Client: My target is a polyhydroxyalkanoic acid system protein from Burkholderiales, possibly one domain of it: MRMYRTTVICKGLTETEAREAVTDMLSEFEQRPWQLDVACEWRDGVLRLSAQNEVDSTGMALLDEFGDAVVAYINYGGEVLMMVETVVKL

My starting nanobody is: QLQLVESGGGLVQPGGSLRLSCEASGFIFSLYAMGWYRQAPGKQRELVAFIRANGRENYADSVKGRFTISRDNAKNTVYLQMNSLRPEDTAIYYCAKEEIERSGGQITISWYWGKGTPVTVSS

In silico complex, binder last:
């Protein structure tokens, strides 16, 4: 069974926006049992979320799910950029 | 054919109120966040407020408690109720529509702006 750990990032949030975002993202991803060992942090001006899954060799599935969650629940006030930072085959 | 038409700006005394309206067309209004930015002479455009499709509101610290954003999806209209106006609220106020692009391995959120409606707060 192949596993991949993907890290996605979001740039463009302020400190206040990101403080609530970590909690919101962790709560939202609890509803996604196909994403395992979810971690989320705010550090150095970047919101990072990582998770493990079986088939996402490019990280694009996690990026899409992360983007959906940010658009739905994060109170961004400016321009936001999200992308896959890393994908590690386990 | 995307259009954002602002109205309701004008001259008002400090402590007064104005209500801005923005009528949108050319897209499915209910699917997007809508907001208001402002730009005073010599300053950068800054966020004032936005309201998400699900109704969540966000405000700049400088306007919290004084301004209220709302939307009417049946009329494709977003509003900004501005109370307790101050001279530093003087600016051109722009309606804004959320732009989301998913391509090239990235997701970008940015804004399309209308032409603006001027608001002057002066004695």
């Amino acid at each position: 069974m192949r596993m991949y750990r993907t890290t996605v990032i979001c740039k463009g949030l302020t400190e206040t926006e990101a403080r609530e975002a970590v909690t919101d993202m962790l709560s939202e991803f609890e509803q996604r049992p196909w994403q395992l060992d979810v971690a989320c942090e705010w550090r150095d001006g970047v919101l990072r979320l990582s998770a493990q899954n079986e088939v996402d060799s490019t990280g694009m599935a996690l990026l899409d799910e992360f983007g959906d969650a940010v658009v739905a629940y994060i109170n961004y006030g400016g321009e936001v950029l999200m992308m896959v930072e890393t994908v590690v085959k386990l | 054919q995307l259009q954002l038409v602002e109205s309701g700006g004008g001259l008002v005394q400090p402590g007064g109120s104005l209500r801005l309206s923005c009528e949108a067309s050319g897209f499915i209004f209910s699917l997007y966040a809508m907001g208001w930015y402002r730009q005073a002479p010599g300053k950068q455009r800054e966020l004032v407020a936005f309201i998400r499709a699900n109704g969540r509101e966000n405000y700049a610290d400088s306007v919290k408690g004084r301004f209220t954003i709302s939307r009417d999806n049946a009329k494709n209209t977003v509003y900004l109720q501005m109370n307790s106006l101050r001279p530093e609220d003087t600016a051109i106020y722009y309606c804004a529509k959320e732009e989301i692009e998913r391509s090239g391995g990235q997701i970008t959120i940015s804004w399309y702006w209308g032409k603006g409606t001027p608001v002057t707060v002066s004695s």

What is the site like?

Consultant: The target offers a helical face including L63, D64, D68, V71 and A72, a loop from N75 to E79, and a strand from V80 to V84. The binder's CDR3 pairs with that strand and reaches the helix, while CDR2 sits where helix meets loop. Numbering is sequential along each chain, with no antibody scheme. All structures and binding effects here are computed, and none is measured.

Client: Trial 1 is R52S/N58H/R102H. Binder R52 hydrogen-bonds to the backbone of target V71 and I74 and rests on Y76. N58 lies against target N75, and R102 forms salt bridges with target D64 and D68. Is this variant a stronger binder?

Consultant: No, it's predicted to be far weaker. No reliable pose emerges, so the new contacts are unknown. Removing two arginines near an acidic helix is plausibly costly, but the substitutions can't be judged separately.

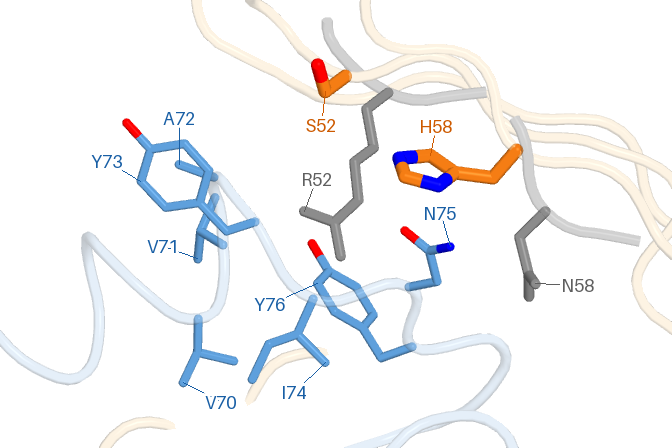
R52S and N58H near target V71, I74 and N75, with old side chains gray, new ones orange and target residues blue. Each close-up shows one of several predicted models, with close polar atoms joined by dashes; the text goes by what most predictions agree on, which may be fewer bonds.

Client: Trial 2 is R52N/Q106T/T108L/S110Y. Besides R52, it replaces Q106, on target L81 and M83; T108, grazing target V80 and L81; and S110, on target E79. Is it favourable or unfavourable for binding?

Consultant: Neither; it looks neutral in the prediction. N52 and T106 make only faint contact, while L108 settles on target L81, Y110 stays on target E79, and binder W111 gains target Y76. Gains and losses may cancel.

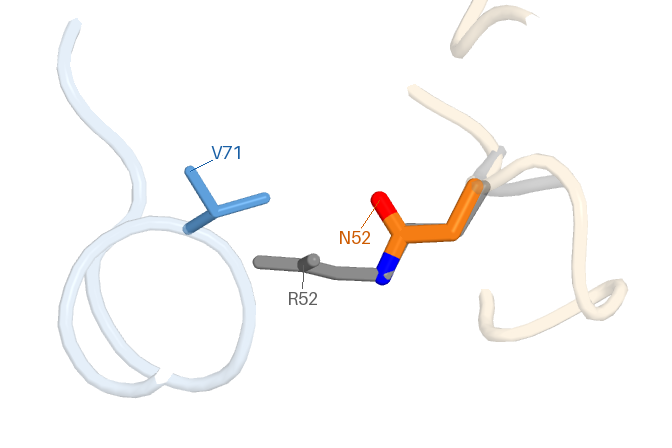
R52N beside target V71, with the old binder laid onto the new pose.

Client: Trial 3 is F50L/R56M/R102Q/I107V. F50 covers target N75, R56 brushes target A72, Y73 and N75, and R102 holds its salt bridges. I107 nestles against target L63 and M82, pairing backbones with M82. Which bin: stronger binder, weaker binder or no change?

Consultant: Weaker binder, as predicted, with no dependable pose. Losing the charge at 102 or shortening the hydrophobic side chain at 107 could be responsible.

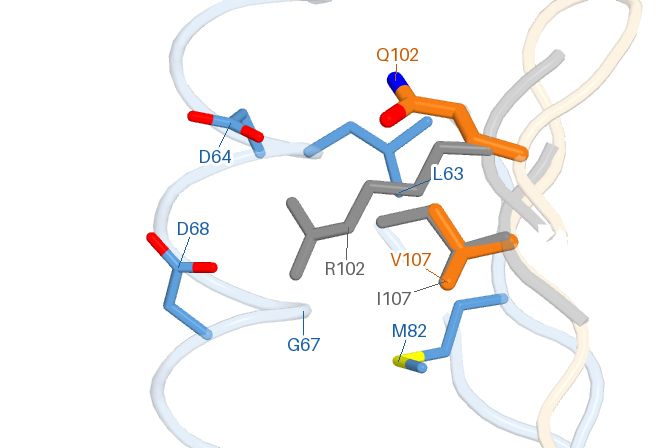
I107V and R102Q with target L63, D64, D68 and M82.

Client: Trial 4 is R52L/G105A/I107F/S110D. G105 skims target M60, L63 and M82 to V84, and the others sit as described. Would I regret ordering it, binding-wise?

Consultant: Probably; predicted binding gets much worse, and the binder's placement is uncertain. On chemistry alone, leucine can't supply arginine's hydrogen bonds, phenylalanine may crowd position 107, and D110 may repel target E79.

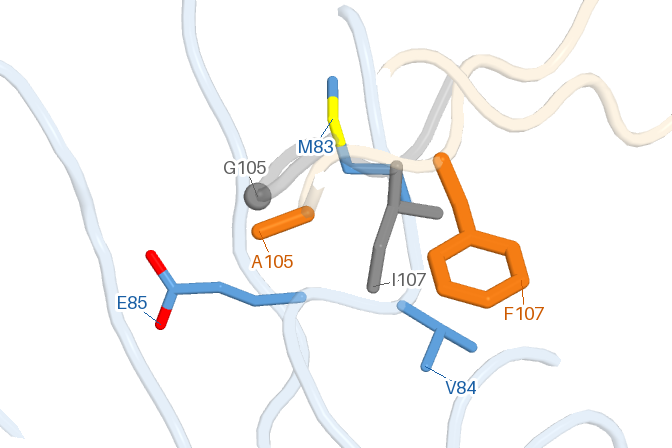
I107F and G105A near target M83, V84 and E85, with the old binder laid onto the new pose.

Client: Trial 5 is R52M/T108W/I109Y. Along with R52's bonds and T108's light touch, it involves I109, which contacts target Y76, V80 and M82 and pairs backbones with V80. Harmful or helpful?

Consultant: Very harmful, apparently, going by the prediction. There's no trustworthy pose to inspect, though two large aromatics might obstruct strand pairing. The starting design remains the running best.

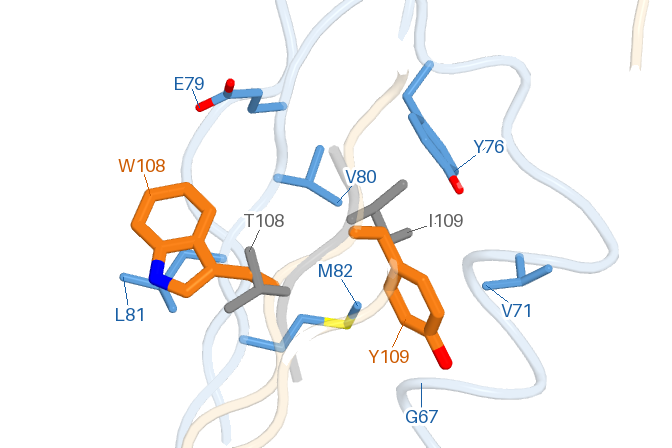
I109Y and T108W with target Y76, V80, L81 and M82.

Client: Trial 6 is F50S/N54Y/G104P/T108L. F50 lies on target N75, N54 grazes target A72, G104 has no steady partner, and T108 just reaches target V80 and L81. How would this change engagement with the target?

Consultant: It strengthens predicted engagement, and all four substitutions enter the running best. L108 packs against target L81, P104 brushes target M60, and binder R56 gains a bond to target A72's backbone. S50 hardly reaches target N75, and Y54 has no stable contact. Better hydrophobic packing or a proline-stiffened loop could help, but no substitution is isolated.

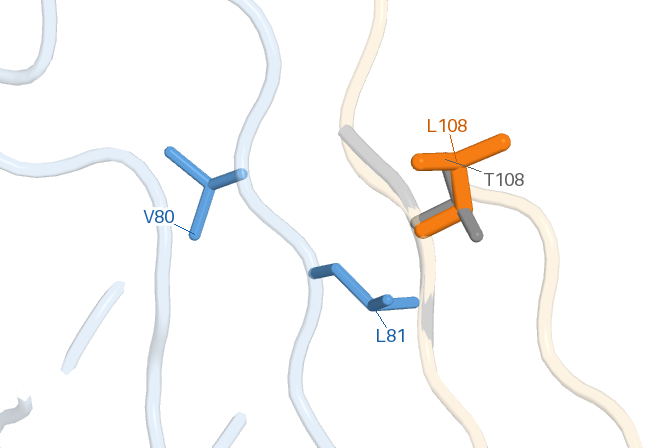
T108L beside target V80 and L81.

Client: Trial 7 is R52N alone. The arginine still bonds to the backbone of target V71 and I74. Is this variant a stronger binder?

Consultant: Yes, it's predicted to be stronger, so R52N is carried forward. N52 bonds to target A72's backbone as binder R56 lets go, and binder Y54 now rests on that alanine. A short polar side chain may let CDR2 fit more closely. R52N was also in neutral trial 2, so its neighbours may matter.

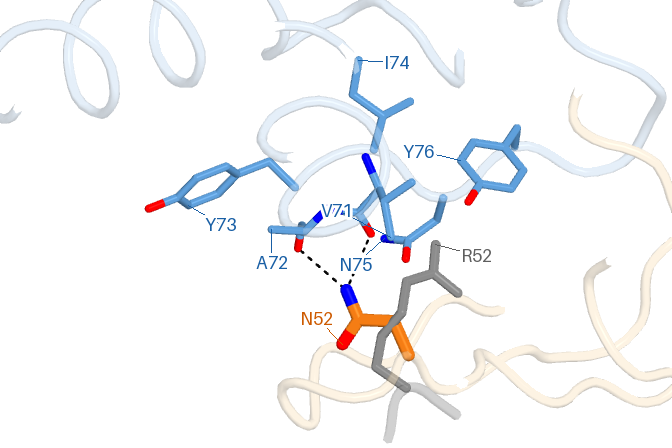
R52N with target V71, A72 and I74.

Client: Trial 8 is N58Y. N58 now lies against target N75 and hydrogen-bonds to its backbone. Favourable or unfavourable?

Consultant: Neither; it's computed to be neutral and isn't adopted here. Y58 keeps the packing without the hydrogen bond, so the ring's broader surface perhaps compensates.

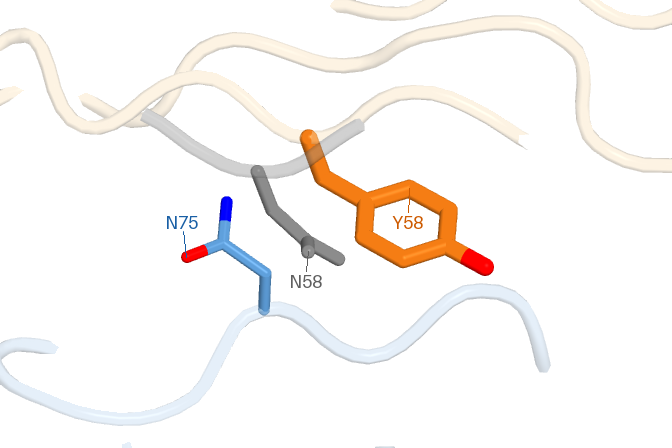
N58Y beside target N75.

Client: Trial 9 is G105M. G105 now shares a backbone hydrogen bond with target V84. Sort it: stronger, weaker or no change.

Consultant: No change is predicted, so glycine stays. M105 keeps the bond and leans on target V84, while binder P104 settles onto target M60. The added contacts bring no evident benefit, suggesting that this position works mainly through its backbone.

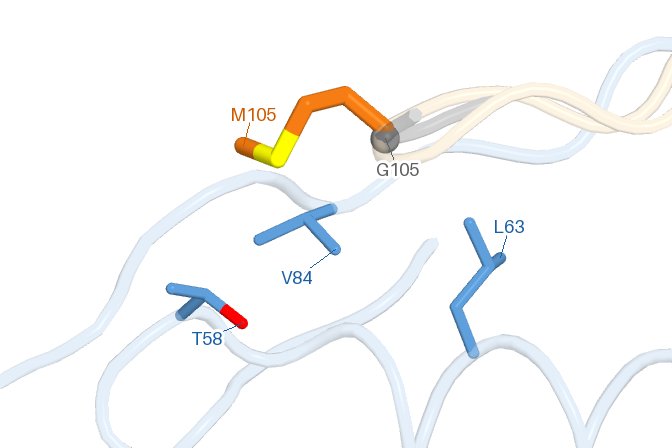
G105M with target T58, L63 and V84.

Client: Trial 10 is S50F/N52R/A53S/Y54N. S50 grazes target N75, N52 and Y54 both engage target A72, and A53 has no steady contact. Is this an order I'd regret?

Consultant: Probably; modelled binding gets worse. R52 bonds to the backbone of target V71, A72 and I74, and binder N58 gains a bond to target N75. However, F50 only skims target Y76, S53 and N54 hold nothing, and binder W111 loses its bond to target G78's backbone. Restoring three starting residues seems to undo a better CDR2 fit, despite the new bonds.

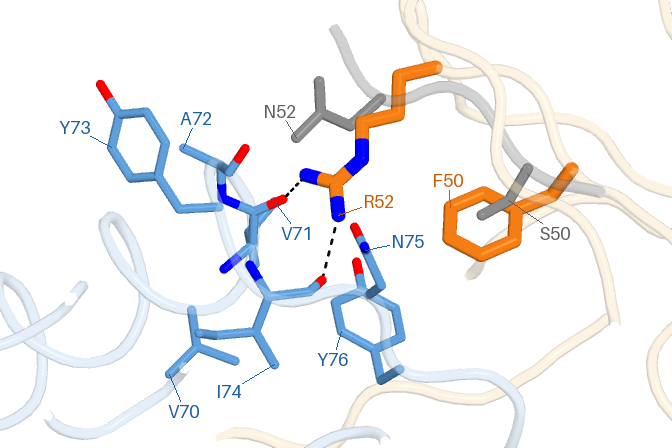
N52R and S50F along target V70 to Y76.

Client: Trial 11 is I109M. I109 sits among target Y76, V80 and M82, backbone-paired with V80. Is that harmful or helpful?

Consultant: Harmful, apparently, as modelled. M109 retains those contacts and adds target V71, but binder W111 loses its bond to target G78. The longer, more flexible methionine probably suits this hydrophobic patch less well than branched isoleucine.

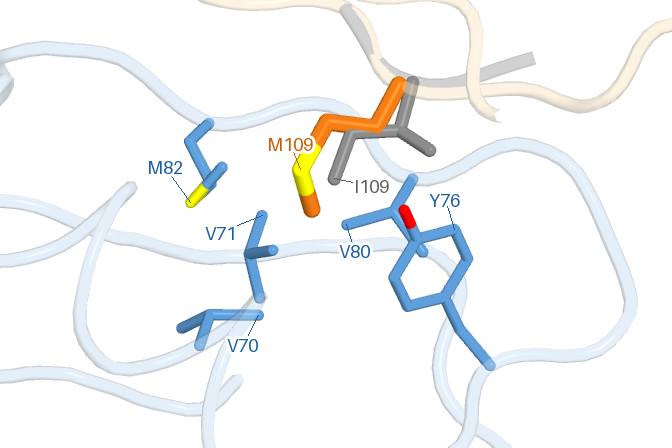
I109M among target V71, Y76, V80 and M82.

Client: Trial 12 is I107G, removing the side chain that meets target L63 and M82. How would engagement change?

Consultant: It's predicted to weaken greatly. The backbone bond to target M82 survives, but the packing disappears. Strand pairing alone seems insufficient here, and glycine may also loosen the loop.

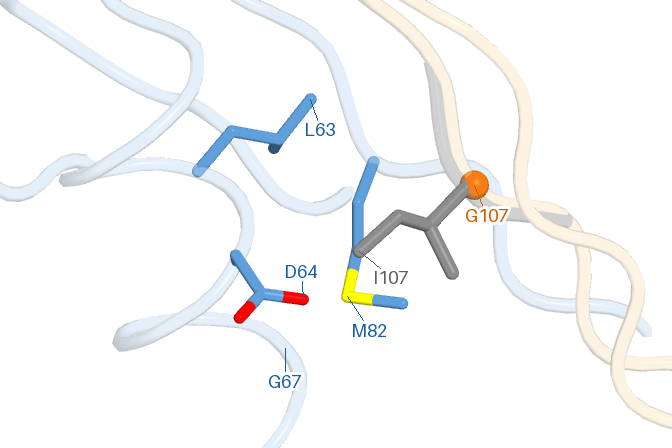
I107G with target L63, D64, G67 and M82.

Client: Trial 13 is E98S. E98 hydrogen-bonds to target Y76. Is the variant a stronger binder?

Consultant: No, it's expected to bind about as well, and E98 stays. S98 contacts target V71 and bonds to its backbone. Binder N52 and A53 now meet target Y73, and A53 pairs backbones with target A72. Meanwhile N52 and Y54 lose their hold on that alanine, and binder Y37 its packing on target G77. This looks like an even trade between two arrangements.

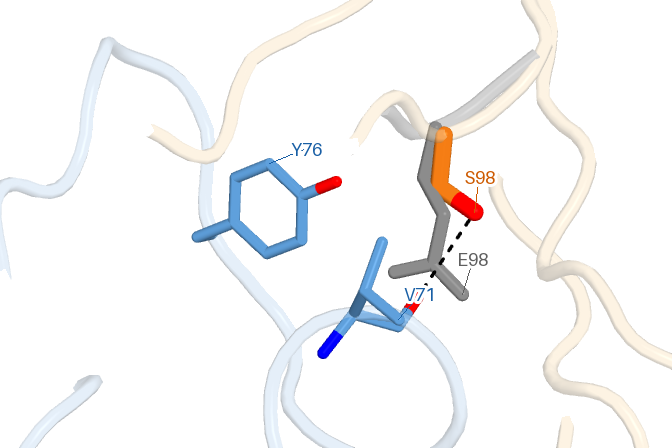
E98S with target V71 and Y76, the old binder laid onto the new pose.

Client: Trial 14 is S50F/E57T/S110H. S50 and E57 lightly touch target N75, and S110 rests on target E79. Is it favourable or unfavourable?

Consultant: Unfavourable, by prediction. F50 presses on target N75, T57 and H110 keep their predecessors' contacts, and binder W111 loses its bond to target G78. Both trials restoring F50 fare worse, which hints that bulk is unwelcome there, though neither isolates it.

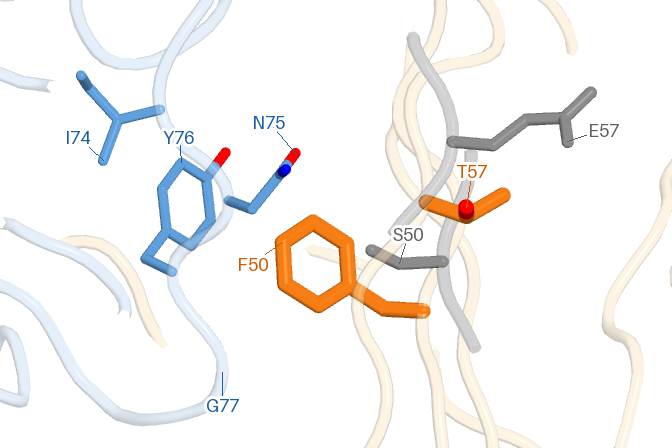
S50F and E57T near target I74, N75, Y76 and G77.

Client: Trial 15 is I107N, again replacing the isoleucine against target L63 and M82. Stronger binder, weaker binder or no change?

Consultant: A far weaker binder in the prediction. N107 still touches both residues and keeps the backbone bond, so the contacts alone don't explain it. Burying a polar amide against leucine and methionine likely costs it hydrogen bonds to water without replacing them. Together with I107G, this suggests the position needs both volume and hydrophobicity.

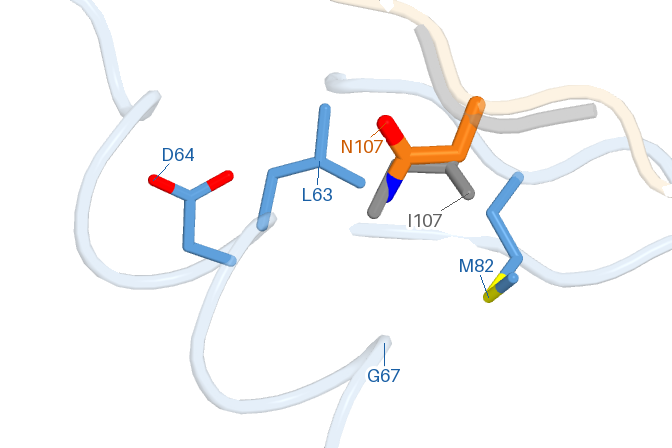
I107N with target L63, D64, G67 and M82.

Client: Trial 16 is N52R/N58T/G105N. The current residues bond to the backbone of target A72, N75 and V84, respectively. Would I regret ordering it?

Consultant: Probably; computed binding gets worse. R52 resumes its original contacts, but T58 and N105 lose the hydrogen bonds and make only glancing contact. Binder Y37, Y54 and W111 also lose packing. The long arginine may hold its neighbours away from the target, consistent with trial 7, though the other substitutions could contribute.

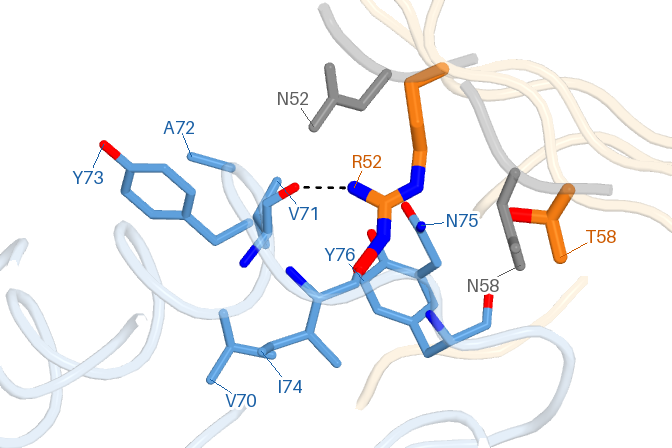
N52R and N58T near target V71, A72, I74 and N75.

Client: Trial 17 is N58Y/Q106T/S110Y. N58 holds target N75 by packing and a hydrogen bond, Q106 lies on target L81, and S110 on target E79. How would this change engagement?

Consultant: It strengthens modelled engagement, and all three join the running best. Y58 rests on target N75, T106 skims target L63 and L81 to M83, and Y110 only grazes target E79. Binder W111 shifts its hydrogen bond from target G78's backbone to Y76's. These contacts don't clearly explain the gain, although threonine and tyrosine both suit strands and might steady CDR3. N58Y alone was neutral, so the other two, or the combination, probably matter.

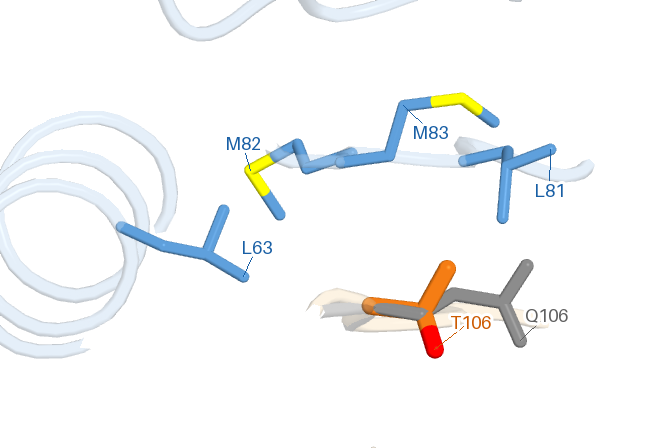
Q106T with target L63, L81, M82 and M83.

Client: Trial 18 is Y54V/I107Y/I109G. Y54 covers target A72, I107 meets target L63 and M82, and I109 meets target Y76 and M82. Harmful or helpful?

Consultant: Very harmful, according to the prediction. Y107 keeps its partners and adds a hydrogen bond to target D64, and binder I100 gains target V71. But V54 loses steady contact, and G109 retains only its backbone bond. Binder L108 also loses its packing on target L81, and N52 a bond to target V71. Stripping the side chain from 109 is a likely cause, perhaps compounded by bulk at 107.

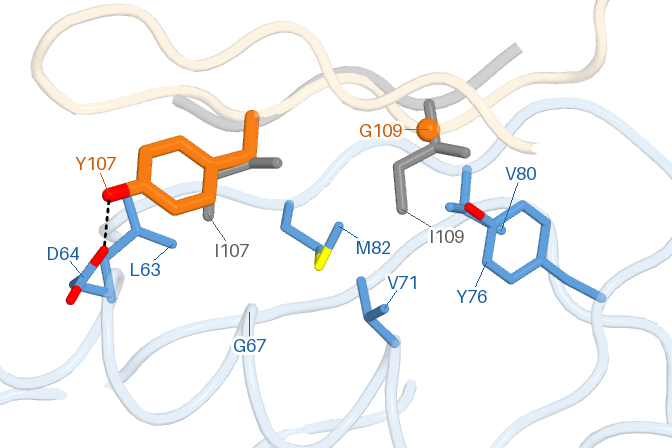
I107Y and I109G with target L63, D64, Y76, V80 and M82.

Client: Which design is best overall?

Consultant: The one from trial 17, carrying F50S/R52N/N54Y/N58Y/G104P/Q106T/T108L/S110Y. It's predicted to bind far better than the start, with a confidently modelled interface. Its sequence is: QLQLVESGGGLVQPGGSLRLSCEASGFIFSLYAMGWYRQAPGKQRELVASINAYGREYYADSVKGRFTISRDNAKNTVYLQMNSLRPEDTAIYYCAKEEIERSPGTILIYWYWGKGTPVTVSS

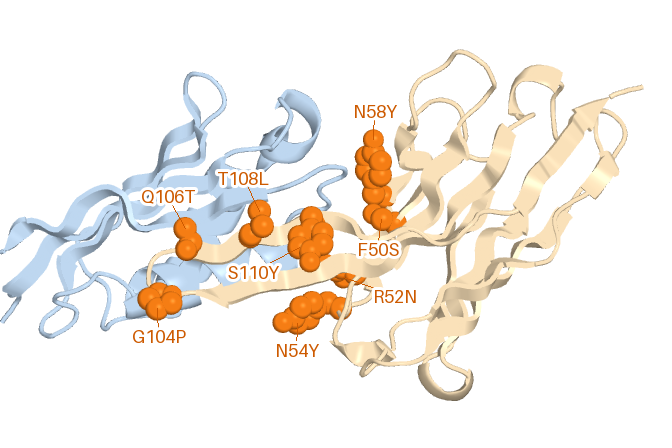
The final complex, target pale blue and binder pale orange, with side chains that differ from the start as orange spheres.

Client: So what does this target want from a binder?

Consultant: The predictions favour a CDR3 whose backbone at 105, 107 and 109 pairs with target V84, M82 and V80. The best-supported side chains are isoleucines at 107 and 109, covering target L63, Y76 and M82. Binder L108 on target L81 and P104 on target M60 extend that hydrophobic surface, and R102 pairs with target D64 and D68, though none of these three is tested alone. Binder Y37, E98 and W111 hold the target's loop, with serine tolerated at 98.

In CDR2, the predictions favour asparagine over arginine at 52, bonding to the backbone of target V71 and A72. Less certainly, they favour a small residue at 50 and tyrosine at 54, while 58 accepts asparagine or tyrosine.

They argue against glycine or asparagine at 107 and methionine at 109. Aromatics at either position, glycine at 109 and loss of R102 appear only in combinations predicted to bind worse, so treat those with caution too.